The target is the molybdopterin synthase sulfur carrier subunit from Enterococcus.

Target sequence: MKVTVKLFGPLREQITDEAVCILTEKVDRKIILQAMQKAYPLYTKEIASCSTAVDQCFVDEIPVVITAASEIALIPPVSGG

Starting binder: NRLRIIMRELWELFLESLETGGPEAKIMVELGKEVQKAKTISEKAKIVEKYKKKFKKELKKFDKKLKKIIKNLKKLVESGENSQ

Computed backbone of the complex, before any changes:
Amino acid sequence: MKVTVKLFGPLREQITDEAVCILTEKVDRKIILQAMQKAYPLYTKEIASCSTAVDQCFVDEIPVVITAASEIALIPPVSGG
Amino acid sequence: NRLRIIMRELWELFLESLETGGPEAKIMVELGKEVQKAKTISEKAKIVEKYKKKFKKELKKFDKKLKKIIKNLKKLVESGENSQ
């Protein structure tokens, strides 16, 4: 399904505020990042460094179910952690 | 529901922190992850209050909004809405 992914920091500046990619209905961090890398292969390394969130919740290894209305974000790496 | 509205406000502060270029982003990620793990509204309020006090200098820009979030969470506890 087509979904909107909100971008921040360097990805927002270099690509767009909101990107469209294709995702399955069940996603985790790996699935979201891989879909974004497929859509924007020139930014593969920058995308790989991001955390992910769905509907105001950080998503890592525990998958969640999404719809086209889900709010998805790539969160750039933050220093010190 | 009211909890979702308050959590949306906290989320929007977190997103805002990603754009400041300062130390707020790391602190807000840690705060957000801790709040996400908390089981009760009372625990969520305590976590936000803890971070606001501990990182007062770094979070000064968000002080007013964090104070409002804490106040509104405490109102939900007092109204008996302390379950997730």
């Amino acid at each position: 399904m087509k979904v909107t992914v909100k971008l921040f920091g360097p990805l927002r500046e270099q690509i767009t505020d909101e990107a469209v990619c294709i995702l399955t209905e069940k996603v985790d961090r790996k699935i979201i990042l891989q879909a974004m890398q497929k859509a924007y292969p020139l930014y593969t390394k920058e995308i790989a460094s991001c955390s992910t969130a769905v509907d105001q919740c950080f998503v890592d290894e525990i998958p969640v179910v999404i719809t086209a209305a889900s709010e998805i974000a790539l969160i750039p790496p933050v220093s010190g952690g | 529901n009211r909890l979702r509205i308050i959590m949306r406000e906290l989320w929007e502060l977190f997103l805002e922190s990603l754009e400041t270029g300062g130390p707020e982003a790391k602190i807000m990620v840690e705060l957000g992850k801790e709040v996400q793990k908390a089981k009760t509204i009372s625990e969520k309020a305590k976590i936000v209050e803890k971070y606001k006090k501990k990182f007062k200098k770094e979070l000064k820009k968000f002080d007013k909004k964090l104070k409002k979030i804490i106040k509104n969470l405490k109102k939900l506890v007092e109204s008996g809405e302390n379950s997730q």

All structures and effects described here are predictions from a structural model, plausible but not verified by experiment.

## Mutant 1: K33S

K33S is predicted to impair binding. In the starting binder, K33 on helix 2 lies against target F58, whereas the much shorter serine only grazes that ring. Losing both reach and positive charge is the likely cost. The starting design remains the parent sequence, the one on which the next mutant is built.

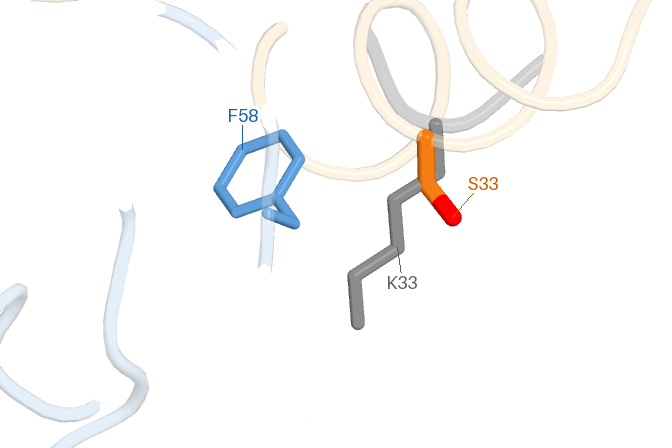
K33S beside target F58, with the old side chain in gray, the new one in orange and the target in blue. Throughout, dashed lines are the polar contacts of just the one model drawn; the text goes by what most predictions agree on, which may be fewer bonds.

## Mutant 2: K26A/V29I/K52R

With K26A/V29I/K52R, predicted affinity rises. On helix 2, K26 had rested against target V78 and G80 and hydrogen bonded to the G80 backbone, while alanine just brushes V78. Binder position 29 keeps its contact with V78, and position 52 on helix 3 has no stable contact either way.

The larger isoleucine may fill the hydrophobic surface better, though no single substitution can take the credit. All three carry forward.

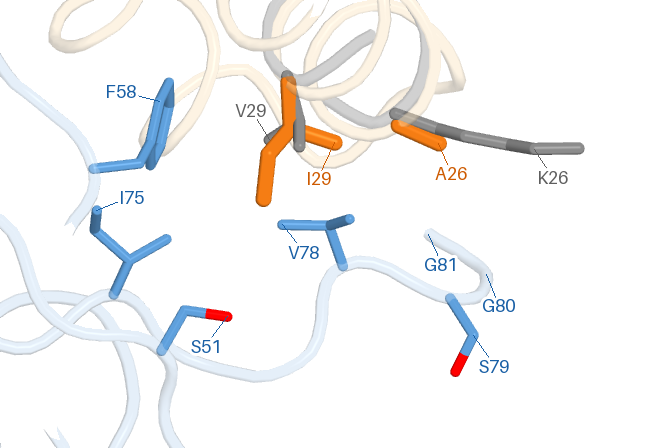
K26A and V29I with target S51, F58, I75, V78, S79, G80 and G81.

## Mutant 3: R8N/L18Q/A25E

Predicted affinity falls sharply for R8N/L18Q/A25E. In the parent sequence, R8 touches target Q56 and pairs with E71, L18 covers target F8 and I75, and A25 meets target V78.

The mutant cannot be placed reliably on the target, so its contacts are unknown. Removing a salt-bridging charge while putting polar groups against hydrophobic residues is a plausible cause. The substitutions are dropped.

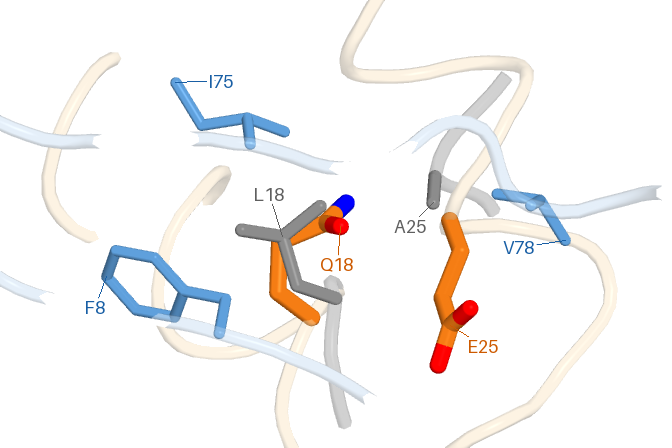
L18Q and A25E with target F8, I75 and V78.

## Mutant 4: K33R

K33R is predicted to improve binding. Arginine lies against target F58 as lysine did, and adds a salt bridge to target D60. Its longer reach and flat guanidinium group probably let it serve the aromatic ring and the carboxylate at once. R33 joins the parent sequence.

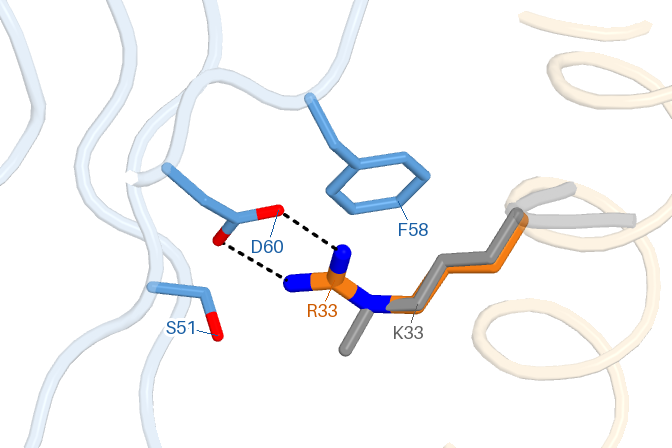
K33R with target S51, F58 and D60.

## Mutant 5: F14L/R33F

The pair F14L/R33F is predicted to be harmful. On helix 1, F14 touched target F58 and I75, while leucine reaches only F58. Binder F33 also stays against F58 but cannot pair with target D60. Elsewhere, the salt bridge from binder E19 to target R12 disappears.

The lost charge pairs may explain the decline, though the two substitutions cannot be separated here. Neither is kept.

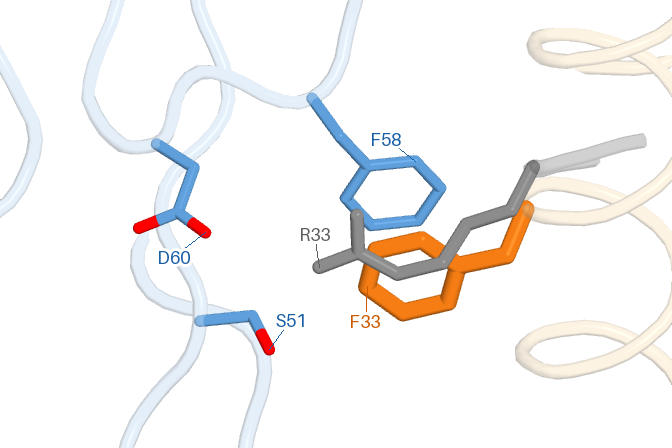
R33F with target S51, F58 and D60.

## Mutant 6: K37A/I47L/S79A

K37A/I47L/S79A is predicted to be harmless, leaving affinity about the same. These binder positions sit on helices 2, 3 and 4, respectively, and none engages the target consistently before or after substitution, which fits the neutral result. The parent sequence stays as it is.

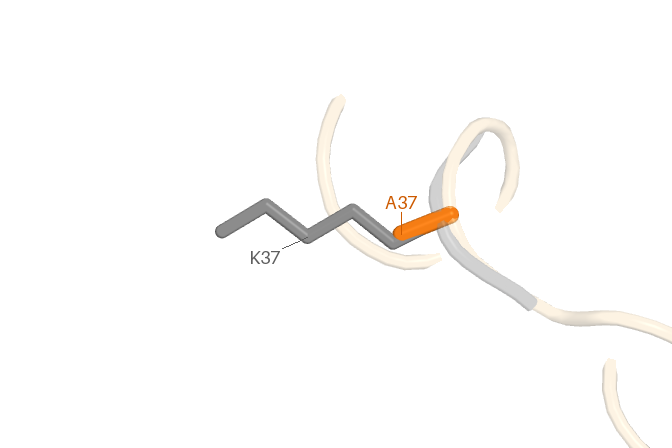
K37A, with no target residue near enough to be drawn.

## Mutant 7: E19W/Q36N

E19W/Q36N is predicted to impair binding severely. Tryptophan on helix 1 trades the salt bridge with target R12 for packing against target F8, R12 and D17. On helix 2, Q36 had nestled against target C57 and F58 and hydrogen bonded to the F58 backbone. Asparagine bonds to the backbones of target Q56 and F58 but loses the packing. Binder W11 also loses contact with F58.

The new contacts apparently do not make up for those given up, and the mutant is discarded.

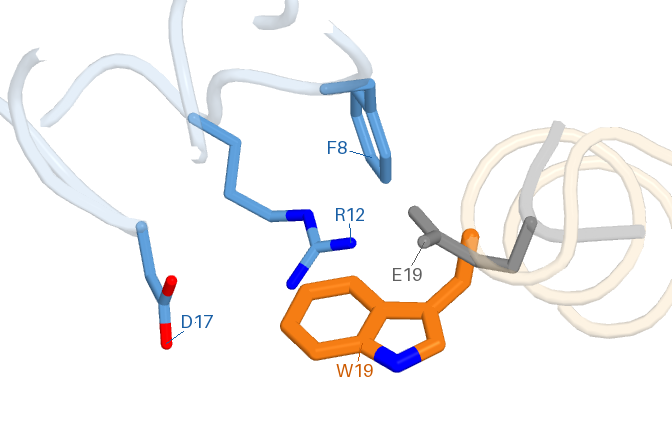
E19W with target F8, R12 and D17.

## Mutant 8: A25I/Q36Y

With A25I/Q36Y, predicted affinity falls steeply. Both substitutions add bulk to the binding face of helix 2, where A25 met target V78 and Q36 met target C57 and F58. No trustworthy bound arrangement emerges for the mutant, so crowding is only a guess at the cause. The parent sequence is retained.

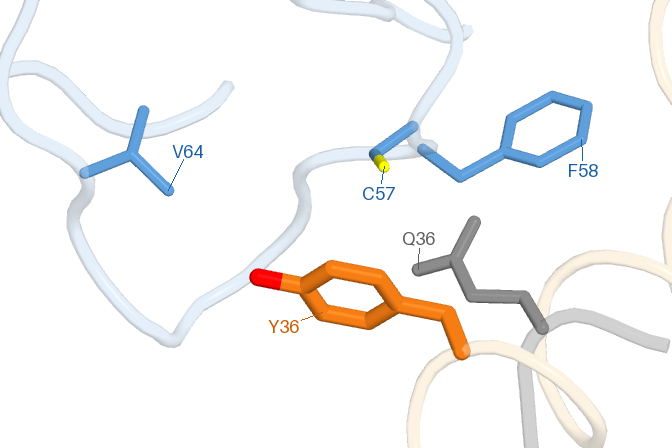
Q36Y with target C57, F58 and V64.

## Mutant 9: I6V/F14I/E34K

I6V/F14I/E34K is predicted to be helpful. Binder positions 6 and 34 make no lasting target contact in either form. F14 had touched target F58 and I75, and isoleucine gives up both, while binder I29 gains contact with F58.

A smaller residue at 14 might let helix 2 settle closer, but the contacts do not clearly explain the gain or say which substitution supplies it. All three enter the parent sequence.

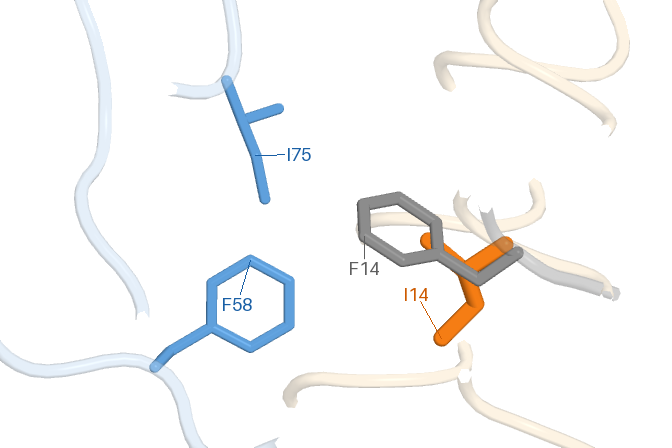
F14I with target F58 and I75.

## Mutant 10: R8T/L15M/A26L

Predicted affinity falls with R8T/L15M/A26L. On helix 1, T8 touches and hydrogen bonds to target Q56 but forfeits the salt bridge to target E71, and M15 adds target I75 to the F8 contact that leucine made. On helix 2, L26 sits against target V78, as alanine does in the current parent sequence, while binder I29 loses its hold on V78.

Either loss could outweigh the additions. None of these substitutions is kept.

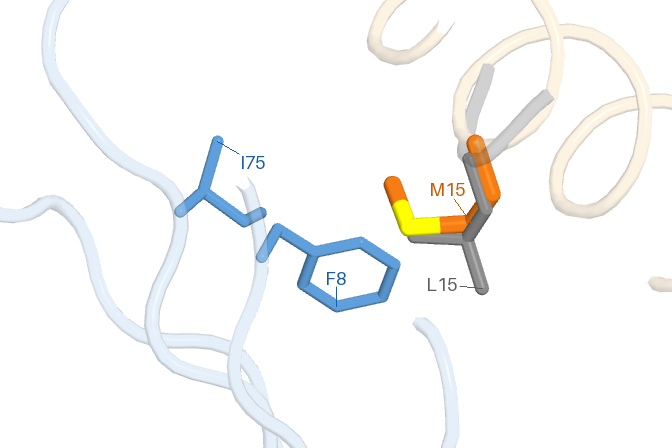
L15M with target F8 and I75.

## Mutant 11: R33F

On its own, R33F is predicted to be very harmful. In this parent sequence, R33 hydrogen bonds to target S51, lies against F58 and pairs with D60. Phenylalanine preserves only the F58 contact, and binder A25 also comes away from target V78.

An aromatic partner for F58 looks attractive, but this single substitution suggests that much of arginine's value lies in its polar tip. R33 stays.

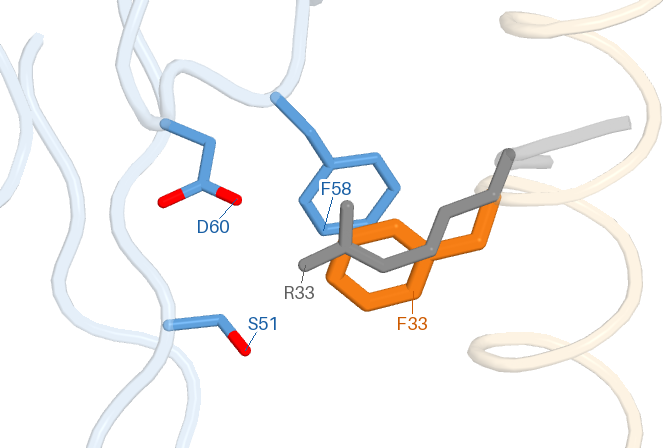
R33F beside target S51, F58 and D60.

## Mutant 12: Q36N

Q36N alone is predicted to impair binding. Asparagine keeps the hydrogen bond to the backbone of target F58 but no longer packs against C57 and F58. Since the two side chains share an amide and differ by one methylene, glutamine's extra length probably lets it bond and pack together. The parent sequence keeps Q36.

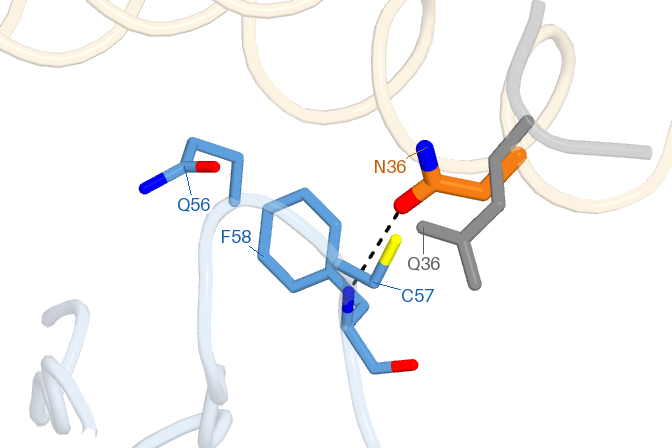
Q36N with target Q56, C57 and F58.

## Mutant 13: W11F/I29E

W11F/I29E brings a large fall in predicted affinity. On helix 1, phenylalanine touches the same target residues as tryptophan: A53, Q56, F58 and I75. Binder I29 had spanned target F58, I75 and V78, whereas glutamate keeps only F58 and hydrogen bonds to target S51.

A charge in this hydrophobic patch is the more obvious suspect, although the smaller ring at 11 may contribute. Both substitutions are dropped.

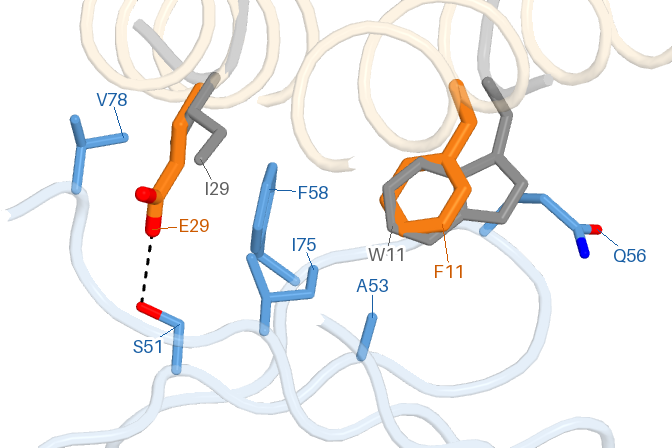
W11F and I29E with target S51, A53, Q56, F58, I75 and V78.

## Mutant 14: E19V/P23N/A25N

E19V/P23N/A25N is predicted to be harmful. Valine at binder position 19 leans on target F8 instead of pairing with target R12. On helix 2, N23 has no more of a stable contact than proline did, and N25 still meets target V78.

The missing salt bridge is a likely cost, and a polar amide against valine may be another. The parent sequence is unchanged.

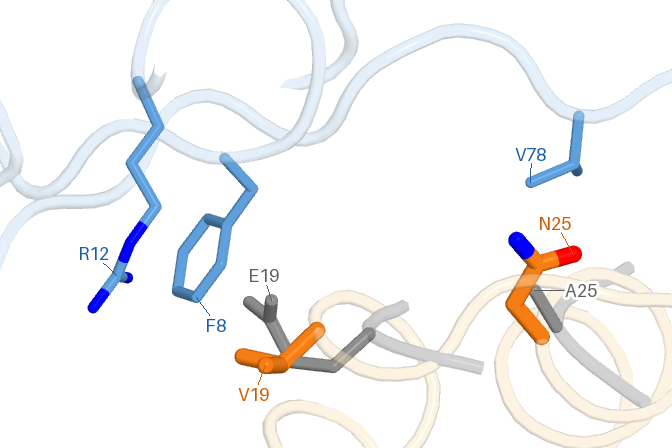
E19V and A25N with target F8, R12 and V78.

## Mutant 15: L3Y/P23K

Predicted affinity rises with L3Y/P23K. Binder position 3 on helix 1 has no persistent target contact as either residue. At 23, lysine reaches G80 in the target's C-terminal tail, where proline had no stable partner.

That added contact may account for the gain, but replacing proline could also alter the backbone, and an indirect effect of Y3 cannot be excluded. Both carry forward.

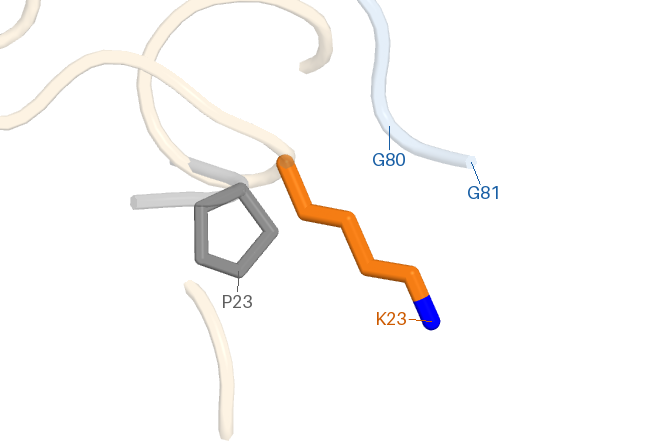
P23K with target G80 and G81.

## Mutant 16: R8D

R8D is predicted to impair binding. Arginine lies along target Q56 and forms a salt bridge with target E71, while aspartate hardly reaches Q56 and loses the bridge. The site appears to prefer a long, positive side chain, and an acid may also be repelled by E71. R8 remains in the parent sequence.

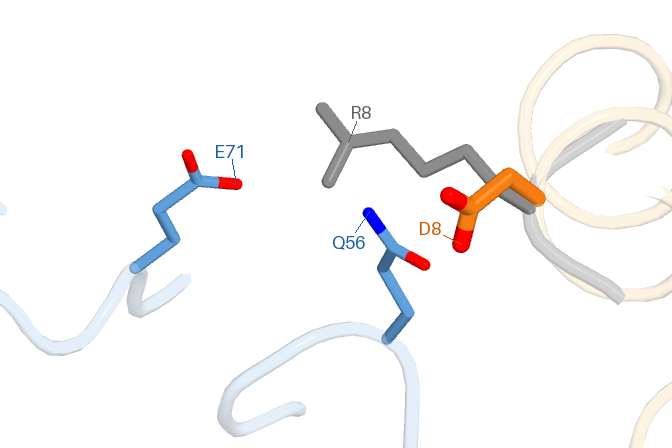
R8D with target Q56 and E71.

## Mutant 17: W11F/K23P/I29K

For W11F/K23P/I29K, predicted affinity falls a long way. Binder F11 keeps target A53, Q56 and F58 and adds I75, while the return to proline at 23 removes the contact with target G80. Binder K29 hydrogen bonds to target S51 and still touches I75 and V78, but loses F58.

Both charges at 29 have now fared badly, suggesting a preference for a hydrophobic residue. Each came with W11F, however, so the blame cannot be assigned. The mutant is set aside.

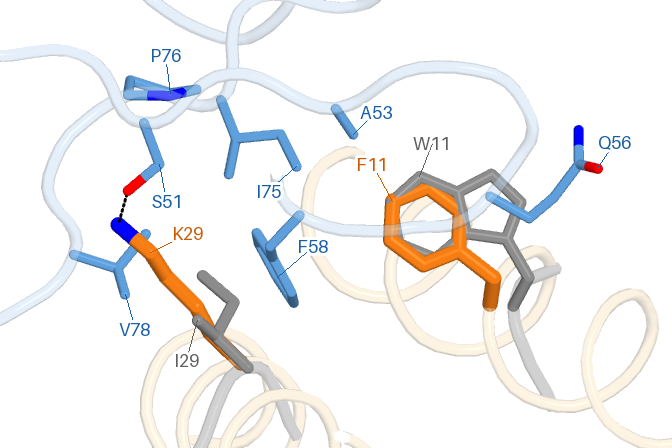
I29K and W11F with target S51, A53, Q56, F58, I75, P76 and V78.

## Mutant 18: L18F/R33M

L18F/R33M is predicted to be strongly harmful. Phenylalanine at binder position 18 contacts target F8 and I75, just as leucine did. Methionine at 33 stays against target F58 but loses the bonds to S51 and D60.

This resembles R33F and points to the missing polar interactions, though the ring at 18 could carry a cost too. Neither substitution is adopted.

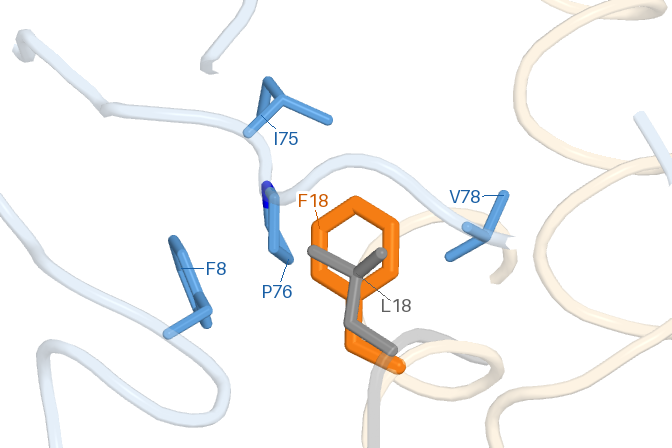
L18F with target F8, I75, P76 and V78.

## Mutant 19: A26Y/R33I

A26Y/R33I is predicted to impair binding greatly. Where binder A26 only skimmed target V78 and S79, tyrosine lies against V78, S79 and G80. Isoleucine at 33 retains target F58 but gives up S51 and D60.

Whatever the broader contact with the tail is worth, it seems unable to offset the loss of arginine. The parent sequence stands.

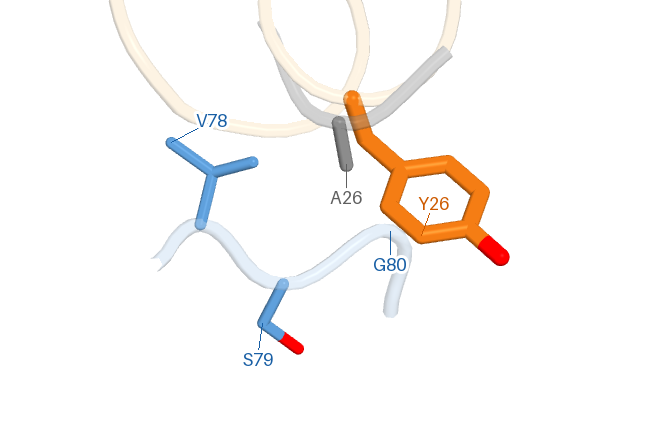
A26Y with target V78, S79 and G80.

## The resulting design

The best design is mutant 15, which carries L3Y/I6V/F14I/P23K/K26A/V29I/K33R/E34K/K52R relative to the start. It is predicted to bind far better than the starting design, and its interface is modelled with confidence.

Final binder: NRYRIVMRELWELILESLETGGKEAAIMIELGRKVQKAKTISEKAKIVEKYRKKFKKELKKFDKKLKKIIKNLKKLVESGENSQ

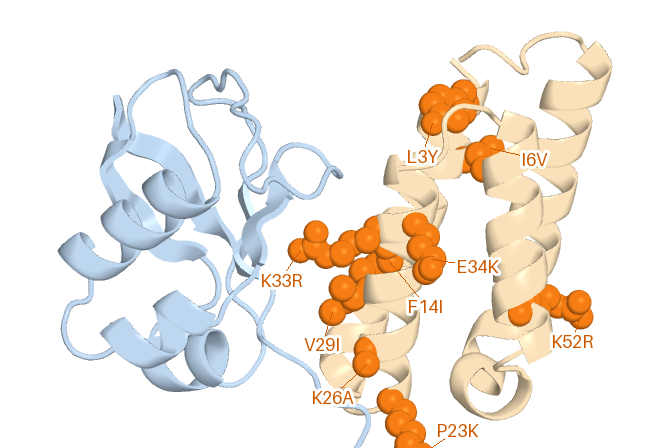
The final complex, with the target in pale blue, the binder in pale orange and side chains that differ from the start as orange spheres.

## What this target wants

The predictions favor a binder whose first two helices cover the target's hydrophobic surface with nonpolar side chains. Binder W11 sits against target A53, Q56 and F58, L15 and L18 gather around target F8, a small A25 meets target V78, and I29 spans target F58, I75 and V78. Mutants with polar or charged residues at 18, 25 or 29, or more bulk at 25, all lose predicted affinity, though always alongside other substitutions. An aromatic residue at binder position 14 appears dispensable.

Around that patch, the predictions favor long polar side chains that both pack and bond. Single substitutions give the clearest support to arginine at 33 for target S51, F58 and D60, arginine at 8 for target Q56 and E71, and glutamine at 36 for target C57 and the F58 backbone. Glutamate at 19 opposite target R12 and lysine at 23 near target G80 are favored on less direct evidence. The moves to avoid are shortening these side chains, reversing the charge at 8, and trading a salt bridge for hydrophobic contact, above all at 33.